# Changing a minibinder against a Rhizopus oryzae O-methyltransferase

The target is an O-methyltransferase from Rhizopus oryzae.

Target sequence: MLSGGLQSKFMRQLIKFFKPKNVLEIGSFTGCSAIAMGSCLLPDAKLTTLEMDTQCVKVAREYIEMAQLQDKVFVKEGLALNSLGALVKESPSLKYDFIFLDADKGNYKNYYELIMKHDLLSDHGVLVTDNSTL

Starting binder: LKLMITMRISAKKKDEKDEEEAIKELEKKIDINAKDVSKQVKKLAEAYISFVEEMIEISGFEININIYIYILPN

Predicted structure:
């Protein structure tokens, strides 16, 4: 009941204190978490959130625009494994200061391995997950 | 230094003893003034304290956060 809202509130605090410039979220759902984190970003910081479900992408983009975060928070549609590959191909030096895994738990190991394979975390970057099995 | 932080946040009907004890346990485990605490662990501790302070006004619920920290390879 309150757990999803509490997670979003805690993620805001993490963003406020970590002050990341380049954030990745895997699993946008309806955009609630992306908006919460996005609202606490420094002025020049960006957040990319990956979502495969077309309807969730549509809803997330609508809420992001309503929150006036469309210049900082970007939804990339597609399977997260494919989207990560595409992002790395487009920018081989791509790094994130902060990565949040909030997606299908069956793929968390695959997401972790891809993040490590492509060295997606910056030198002081943090990977944040819910309490799920890796 | 790269970190992985695994967490779980839940709420249940408040028991004030349990909440106060959980805060004390976190403060014991993380000395945010210690020189040897990594910068990221310090930031995590600060975020947690700030969150708890914000949540003090939400009466009737106990908030439990389990945090696990793993040092990631380069």
């Amino acid at each position: 009941m309150l757990s999803g809202g509490l997670q979003s509130k805690f993620m805001r605090q993490l963003i406020k204190f970590f002050k990341p410039k380049n954030v990745l979220e895997i699993g946008s759902f309806t955009g609630c978490s992306a908006i919460a984190m996005g609202s606490c970003l420094l002025p020049d910081a960006k957040l990319t959130t990956l979502e495969m479900d077309t309807q969730c992408v549509k809803v997330a983009r609508e809420y992001i625009e309503m929150a006036q975060l469309q210049d900082k928070v970007f939804v990339k549609e597609g399977l997260a494994l494919n989207s990560l590959g595409a992002l790395v191909k487009e920018s081989p030096s791509l790094k994130y200061d902060f990565i949040f895994l909030d997606a299908d738990k069956g793929n968390y190991k695959n997401y972790y391995e891809l993040i490590m394979k492509h060295d997606l975390l910056s030198d002081h970057g943090v990977l944040v997950t819910d309490n799920s099995t890796l | 230094l790269k970190l992985m932080i695994t967490m779980r946040i839940s709420a249940k009907k408040k028991d004030e003893k349990d909440e106060e004890e959980a805060i004390k346990e976190l403060e014991k485990k993380i000395d945010i003034n210690a020189k040897d605490v990594s910068k990221q662990v310090k930031k995590l501790a600060e975020a947690y304290i700030s969150f708890v302070e914000e949540m003090i006004e939400i009466s009737g619920f106990e908030i439990n956060i389990n945090i696990y920290i793993y040092i990631l390879p380069n």

All structures and binding effects here are computed predictions, not experimental measurements.

## M7F and I71P

The binder's M7, in its first strand, lies against target F10, M11 and V128, while I71, in its second, has no lasting contact. Do M7F and I71P improve predicted binding?

Yes, predicted binding goes up, and this variant becomes the parent for the next step. F7 keeps the backbone hydrogen bonds to target T129 and N131 and adds contacts with Q7, F100, T129 and D130. P71 stays off the target. The ring probably fills this largely hydrophobic pocket better, though neither change is tested alone.

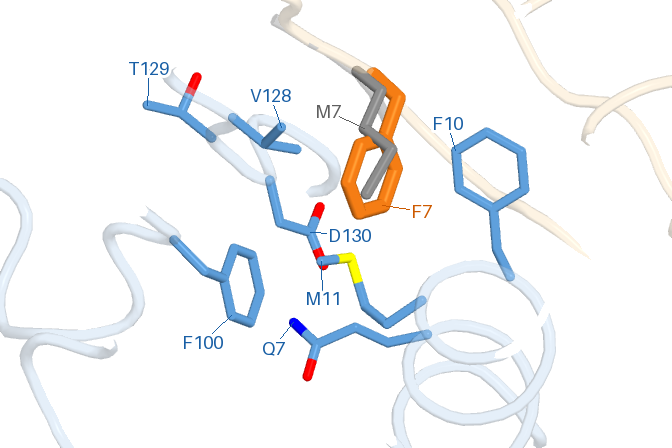
M7F near target F10, M11, F100 and V128, with the old side chain gray, the new one orange and target residues blue. These views use one predicted model apiece and draw its polar contacts as dashes; the text counts only contacts that most of the models share.

## M4L, K43L, S59Y and I63V

Binder strand residues M4 and I63 touch target L127 and L6, respectively. In the second helix, K43 meets target F17 and F18, and S59 is free. Do these changes make the modelled association less stable?

No, it becomes more stable, and all four are carried forward. L4 keeps L127, L43 rests on F18, Y59 reaches target K9, and V63 only grazes L6. Leucine may suit the aromatic patch better than lysine, but the credit cannot be divided.

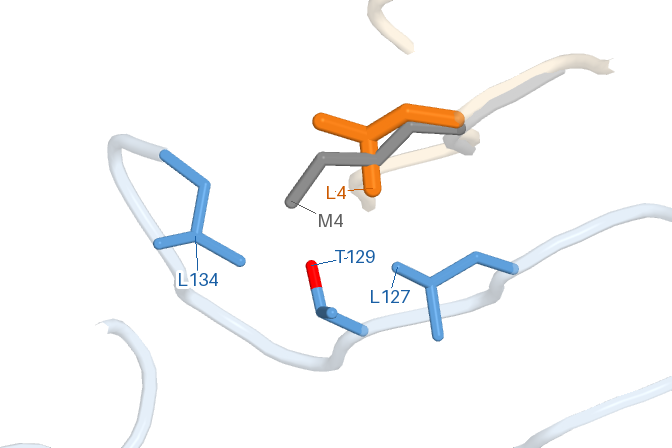
M4L beside target L127, T129 and L134.

## R8T, K14R, S50D and L72Y

The binder's R8 touches target N131, S50 hydrogen-bonds to Q13 beside F17, and loop residue L72 meets Y112. K14 is in a loop off the interface. Are these changes likely to harm binding?

Yes, the predicted harm is large. T8 adds target S132, Y72 adds L121, and R14 remains free. D50 loses the hydrogen bond and places a charge against F17, which may be costly.

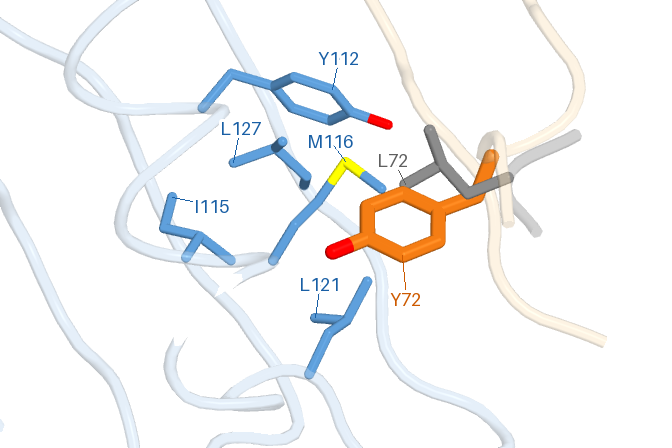
L72Y among target Y112, M116, L121 and L127.

## L1M

The binder's first residue, L1, makes backbone hydrogen bonds with target D123 and H124. Is the L1M variant predicted to bind worse than the parent?

Yes, far worse, and it has no reliable modelled position on the target. Methionine could make the same backbone bonds, so the contacts do not explain this.

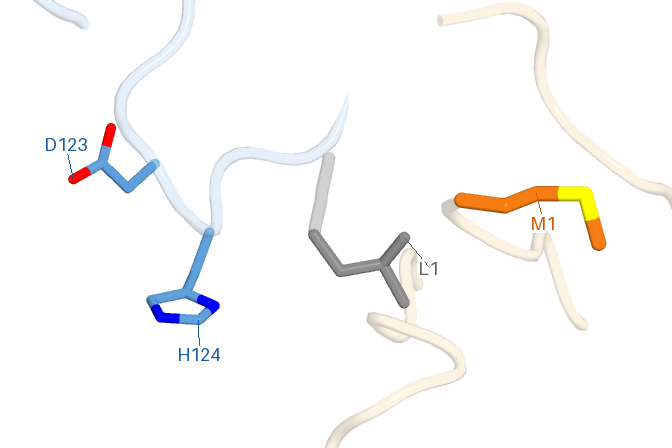
L1M near target D123 and H124, with the variant laid onto the parent's pose.

## R8Y, I9Y, I67L and L72M

Binder R8 touches target N131, I9 sits on L6 and F10, I67 grazes F10, and L72 meets Y112. Are these changes likely to reinforce the interaction?

No, they are predicted to undermine it. Y8 keeps N131, L67 settles on F10, and M72 adds L121 and L127. Y9 hydrogen-bonds to target L6, Q7 and S132 but leaves F10, a hydrophobic contact that the gains may not repay.

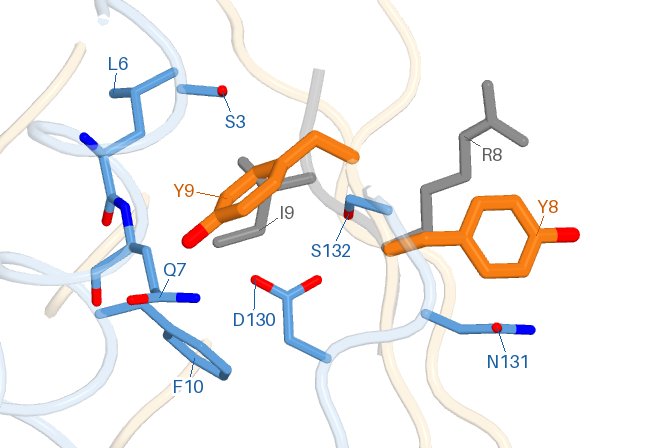
I9Y and R8Y near target L6, Q7, F10, N131 and S132.

## I5A

The binder's I5 rests on target V126, and its backbone pairs with L127 and T129. Would I5A be expected to outperform the parent?

No, it underperforms in the prediction. A5 retains the backbone bonds but no longer reaches V126, suggesting that strand pairing needs the support of a larger hydrophobic side chain here.

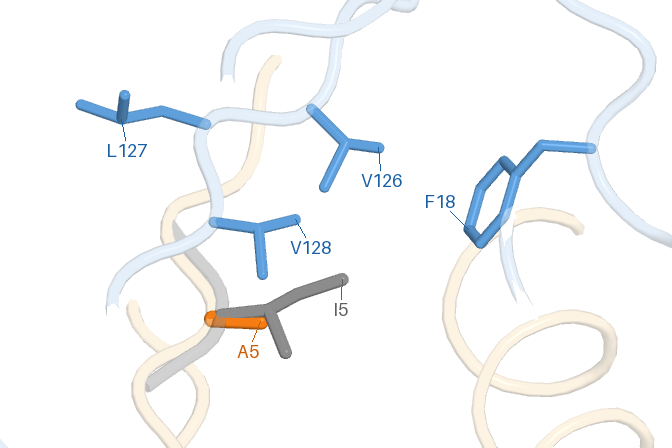
I5A beside target F18, V126, L127 and V128.

## A47F and Y59D

In the binder's second helix, A47 nestles against target Q13, L14 and F17, and Y59 touches K9. Do A47F and Y59D raise predicted binding?

No, it falls sharply. Neither new residue holds a target contact, and binder L43 and E46 lose F18 and F17. Phenylalanine probably cannot fit alanine's space and displaces the helix, though Y59D may contribute.

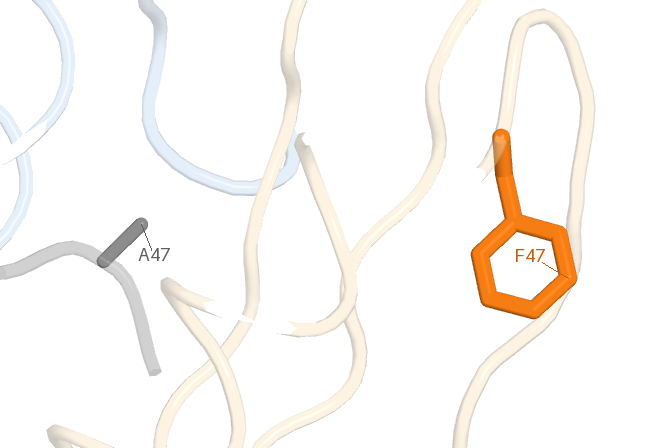
A47F, with the old binder laid onto the new pose and no target residue close enough to draw.

## R8S, Q40K, E46K and S50A

Binder R8 touches target N131. Along the helix, Q40 meets F18 and V126 and bonds to the H124 backbone, E46 and S50 touch F17, and S50 bonds to Q13. Do these changes destabilize the modelled complex?

Yes, it is predicted to be less stable. S8 only brushes D130 and N131, and A50 touches Q13 without the bond, while K40 and K46 keep their predecessors' contacts. No single cause stands out.

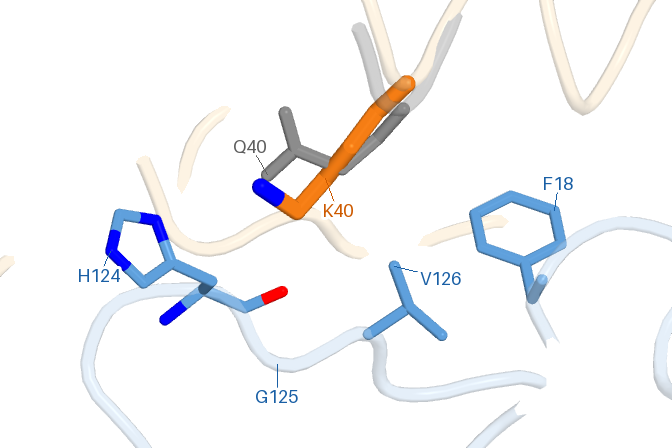
Q40K near target F18, H124 and V126.

## Y48V

The binder's Y48, in the same helix, only skims target F10. Is Y48V likely to harm binding?

No, it is predicted to help, and it joins the parent. V48 sits against F10, as binder I67 now does too. Removing the bulky ring probably lets helix and strand close around that phenylalanine.

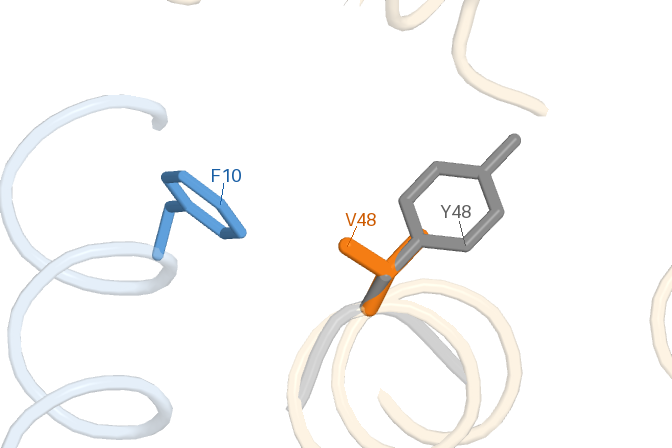
Y48V beside target F10.

## R8S, I9N, Y59Q and F61L

Binder R8 touches target N131 and S132, I9 covers L6 and F10, Y59 meets K9, and loop residue F61 meets L2. Is this variant predicted to bind worse than the parent?

Yes, far worse. S8 and L61 keep their partners, but Q59 scarcely reaches K9, and binder Q40 loses its contacts. N9 gains a hydrogen bond to S132 and gives up F10, plausibly a poor trade at a hydrophobic site.

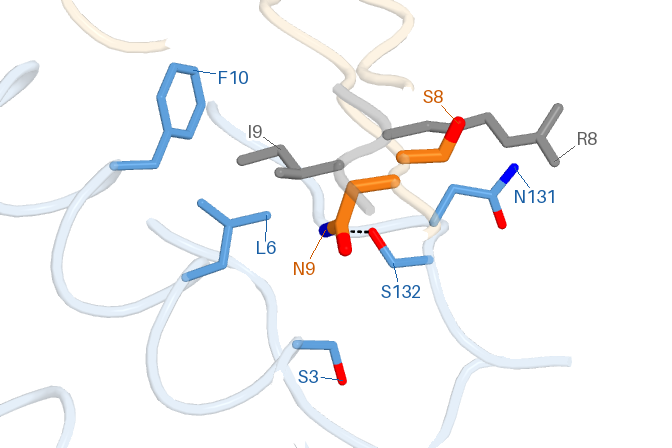
I9N and R8S near target L6, F10, N131 and S132.

## K13P and N66P

Neither binder K13, in a loop, nor N66, in the second strand, stays in contact with the target. Are K13P and N66P likely to strengthen the interaction?

No, they are predicted to weaken it greatly. Both prolines remain off the target, yet binder I9 loses its backbone bond to S132 and I67 leaves F10. Proline has no backbone NH, so P66 may disrupt the binder's own sheet.

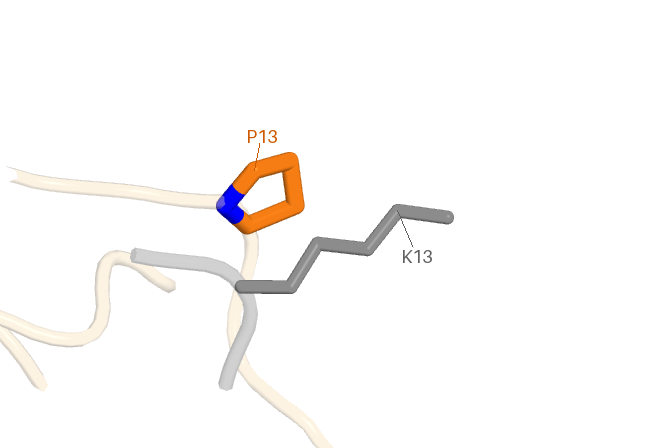
K13P, with no target residue close enough to draw.

## F7L, R8E, Q40K and Y59F

Binder F7 fills the pocket around target F10, M11, F100 and V128. R8 touches N131 and S132, Q40 meets F18, H124 and V126, and Y59 touches K9. Does this variant outperform the parent in predicted binding?

No, it falls far short. L7 keeps its backbone bonds, but its side chain reaches only F10 and V128. E8 and K40 make glancing contacts, F59 holds none, and binder E54 loses its salt bridge to target R12. An underfilled pocket is one likely contributor.

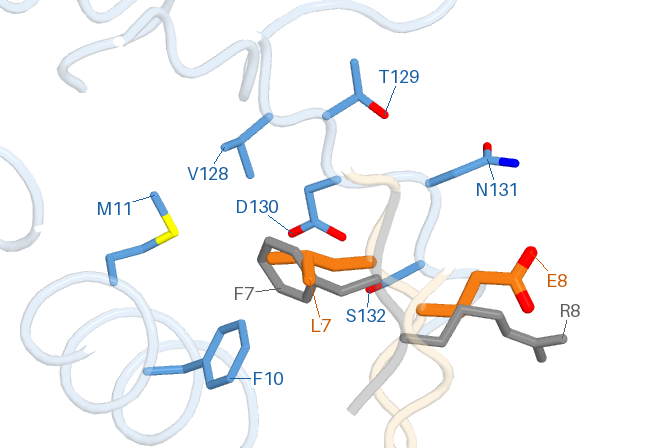
F7L and R8E near target F10, M11, V128, N131 and S132.

## R8T

The binder's R8 lies against target N131 and S132. Does R8T alone improve predicted binding?

No, it stays about the same, and the parent keeps R8. T8 touches both residues, so arginine's length and charge seem unnecessary. The earlier loss involving R8T probably came from the accompanying changes.

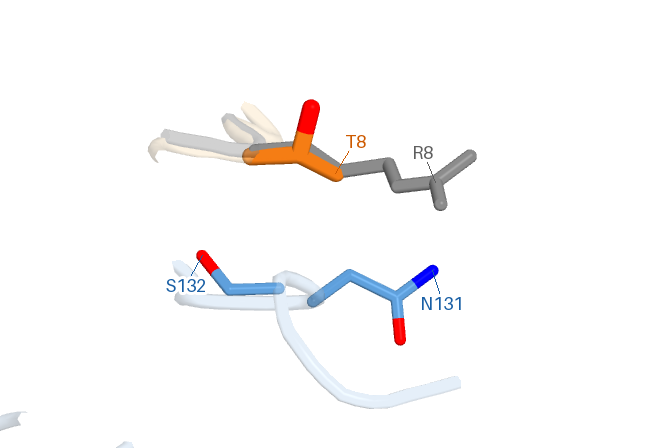
R8T beside target N131 and S132.

## F7D, I9L, F51L and I65S

Binder F7, I9, F51 and I65 all touch target F10, and F51 also meets K9 and Q13. Do these changes make the modelled association less stable?

Yes, much less, and no dependable binding arrangement emerges. A charge in the pocket and a polar serine at 65 probably break up the hydrophobic cluster, although no change is isolated.

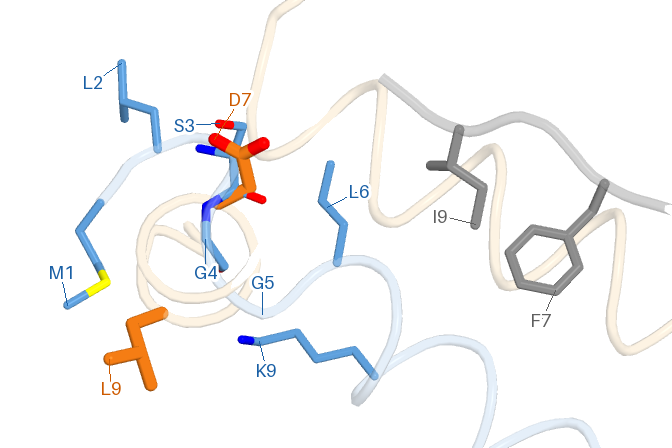
F7D and I9L near target L2, L6 and K9, with the variant laid onto the parent's pose.

## I9V, L43Y, E54A and F61W

Binder I9 covers target L6 and F10, L43 touches F18, and F61 touches L2. E54 forms a salt bridge with R12 and a hydrogen bond with Q13. Are these changes likely to harm binding?

Yes, the predicted loss is large. V9 keeps L6 and F10 but loses the backbone bond to S132, Y43 moves to F17, W61 moves to L6, and A54 loses both polar links. Those losses and the bulkier rings may shift the helix.

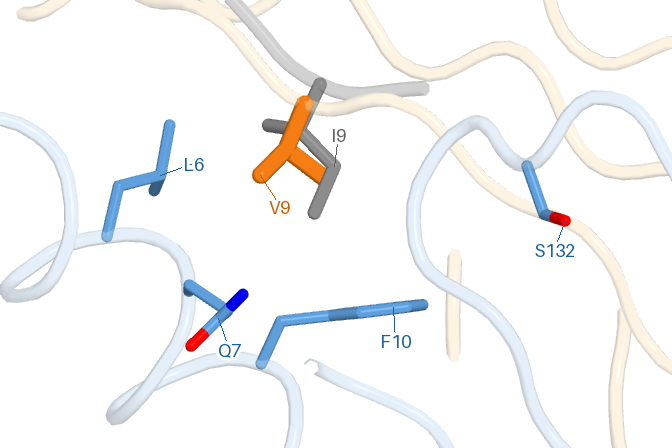
I9V near target L6, F10 and S132.

## T6V

The binder's T6 hydrogen-bonds to target T129 and touches N131. Is T6V predicted to bind worse than the parent?

No, they are comparable, and T6 stays. Valine has a similar shape and touches both residues, suggesting that the hydroxyl adds little.

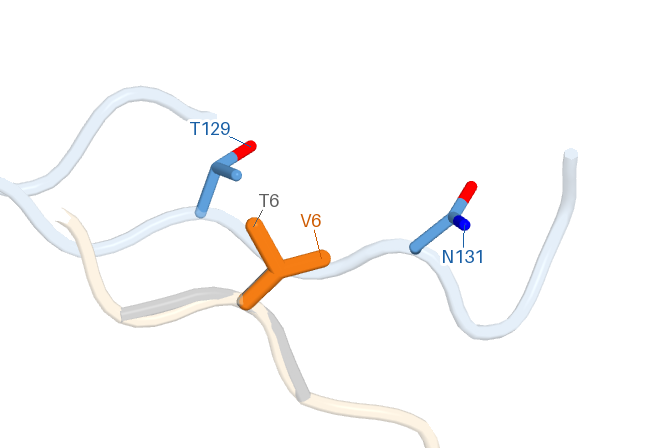
T6V beside target T129 and N131.

## E46K and S50A

Binder E46 and S50 both touch target F17, and S50 bonds to Q13. Are E46K and S50A likely to reinforce the interaction?

No, predicted binding is essentially unchanged, so neither is kept. Both new residues touch F17, and the Q13 bond seems dispensable. This points to R8S or Q40K in the earlier step that included this pair.

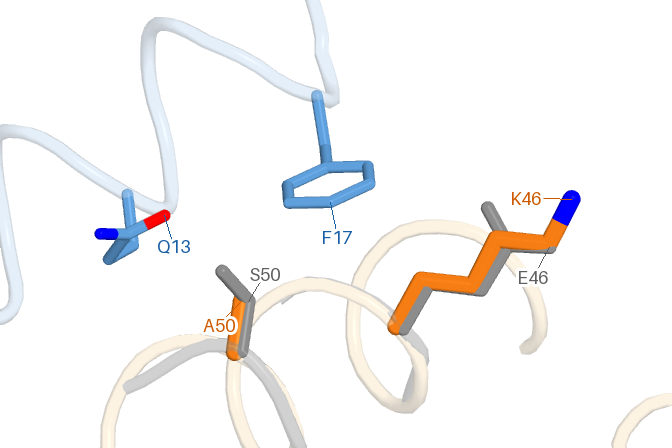
S50A and E46K near target Q13 and F17.

## What the target wants from a binder

The best design carries M4L, M7F, K43L, Y48V, S59Y, I63V and I71P, and is predicted to bind far better than the start.

Final binder: LKLLITFRISAKKKDEKDEEEAIKELEKKIDINAKDVSKQVKLLAEAVISFVEEMIEIYGFEVNINIYIYPLPN

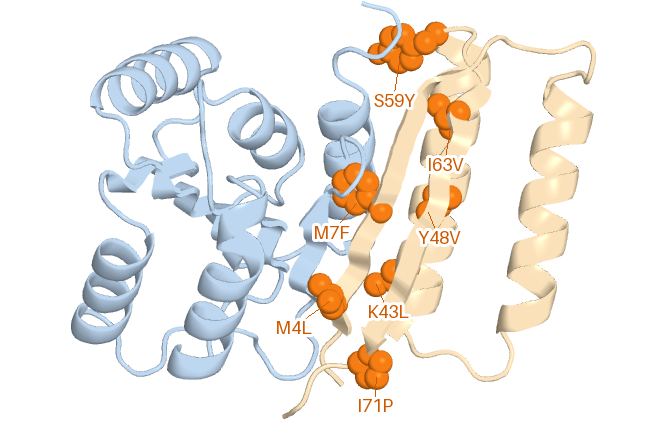
The final complex, with the target pale blue, the binder pale orange and side chains that differ from the start as orange spheres.

The predictions favor a first strand whose backbone pairs with the target from D123 to S132, with leucine at binder position 1, a sizeable hydrophobic residue at 5 and phenylalanine at 7. They favor surrounding target F10 with binder F7, I9, V48, F51, I65 and I67, with valine preferred to tyrosine at 48.

Along the binder's helix, the favored design has Q40 and L43 against target F18, a small residue at 47, E54 paired with R12, and Y59 on K9, though this evidence comes from combined changes. Binder positions 6, 8, 46 and 50 tolerate some substitutions.

The predictions argue against polar or charged residues around target F10, bulk at binder position 47, and prolines at 13 and 66 together. Extra contacts alone do not ensure better predicted binding.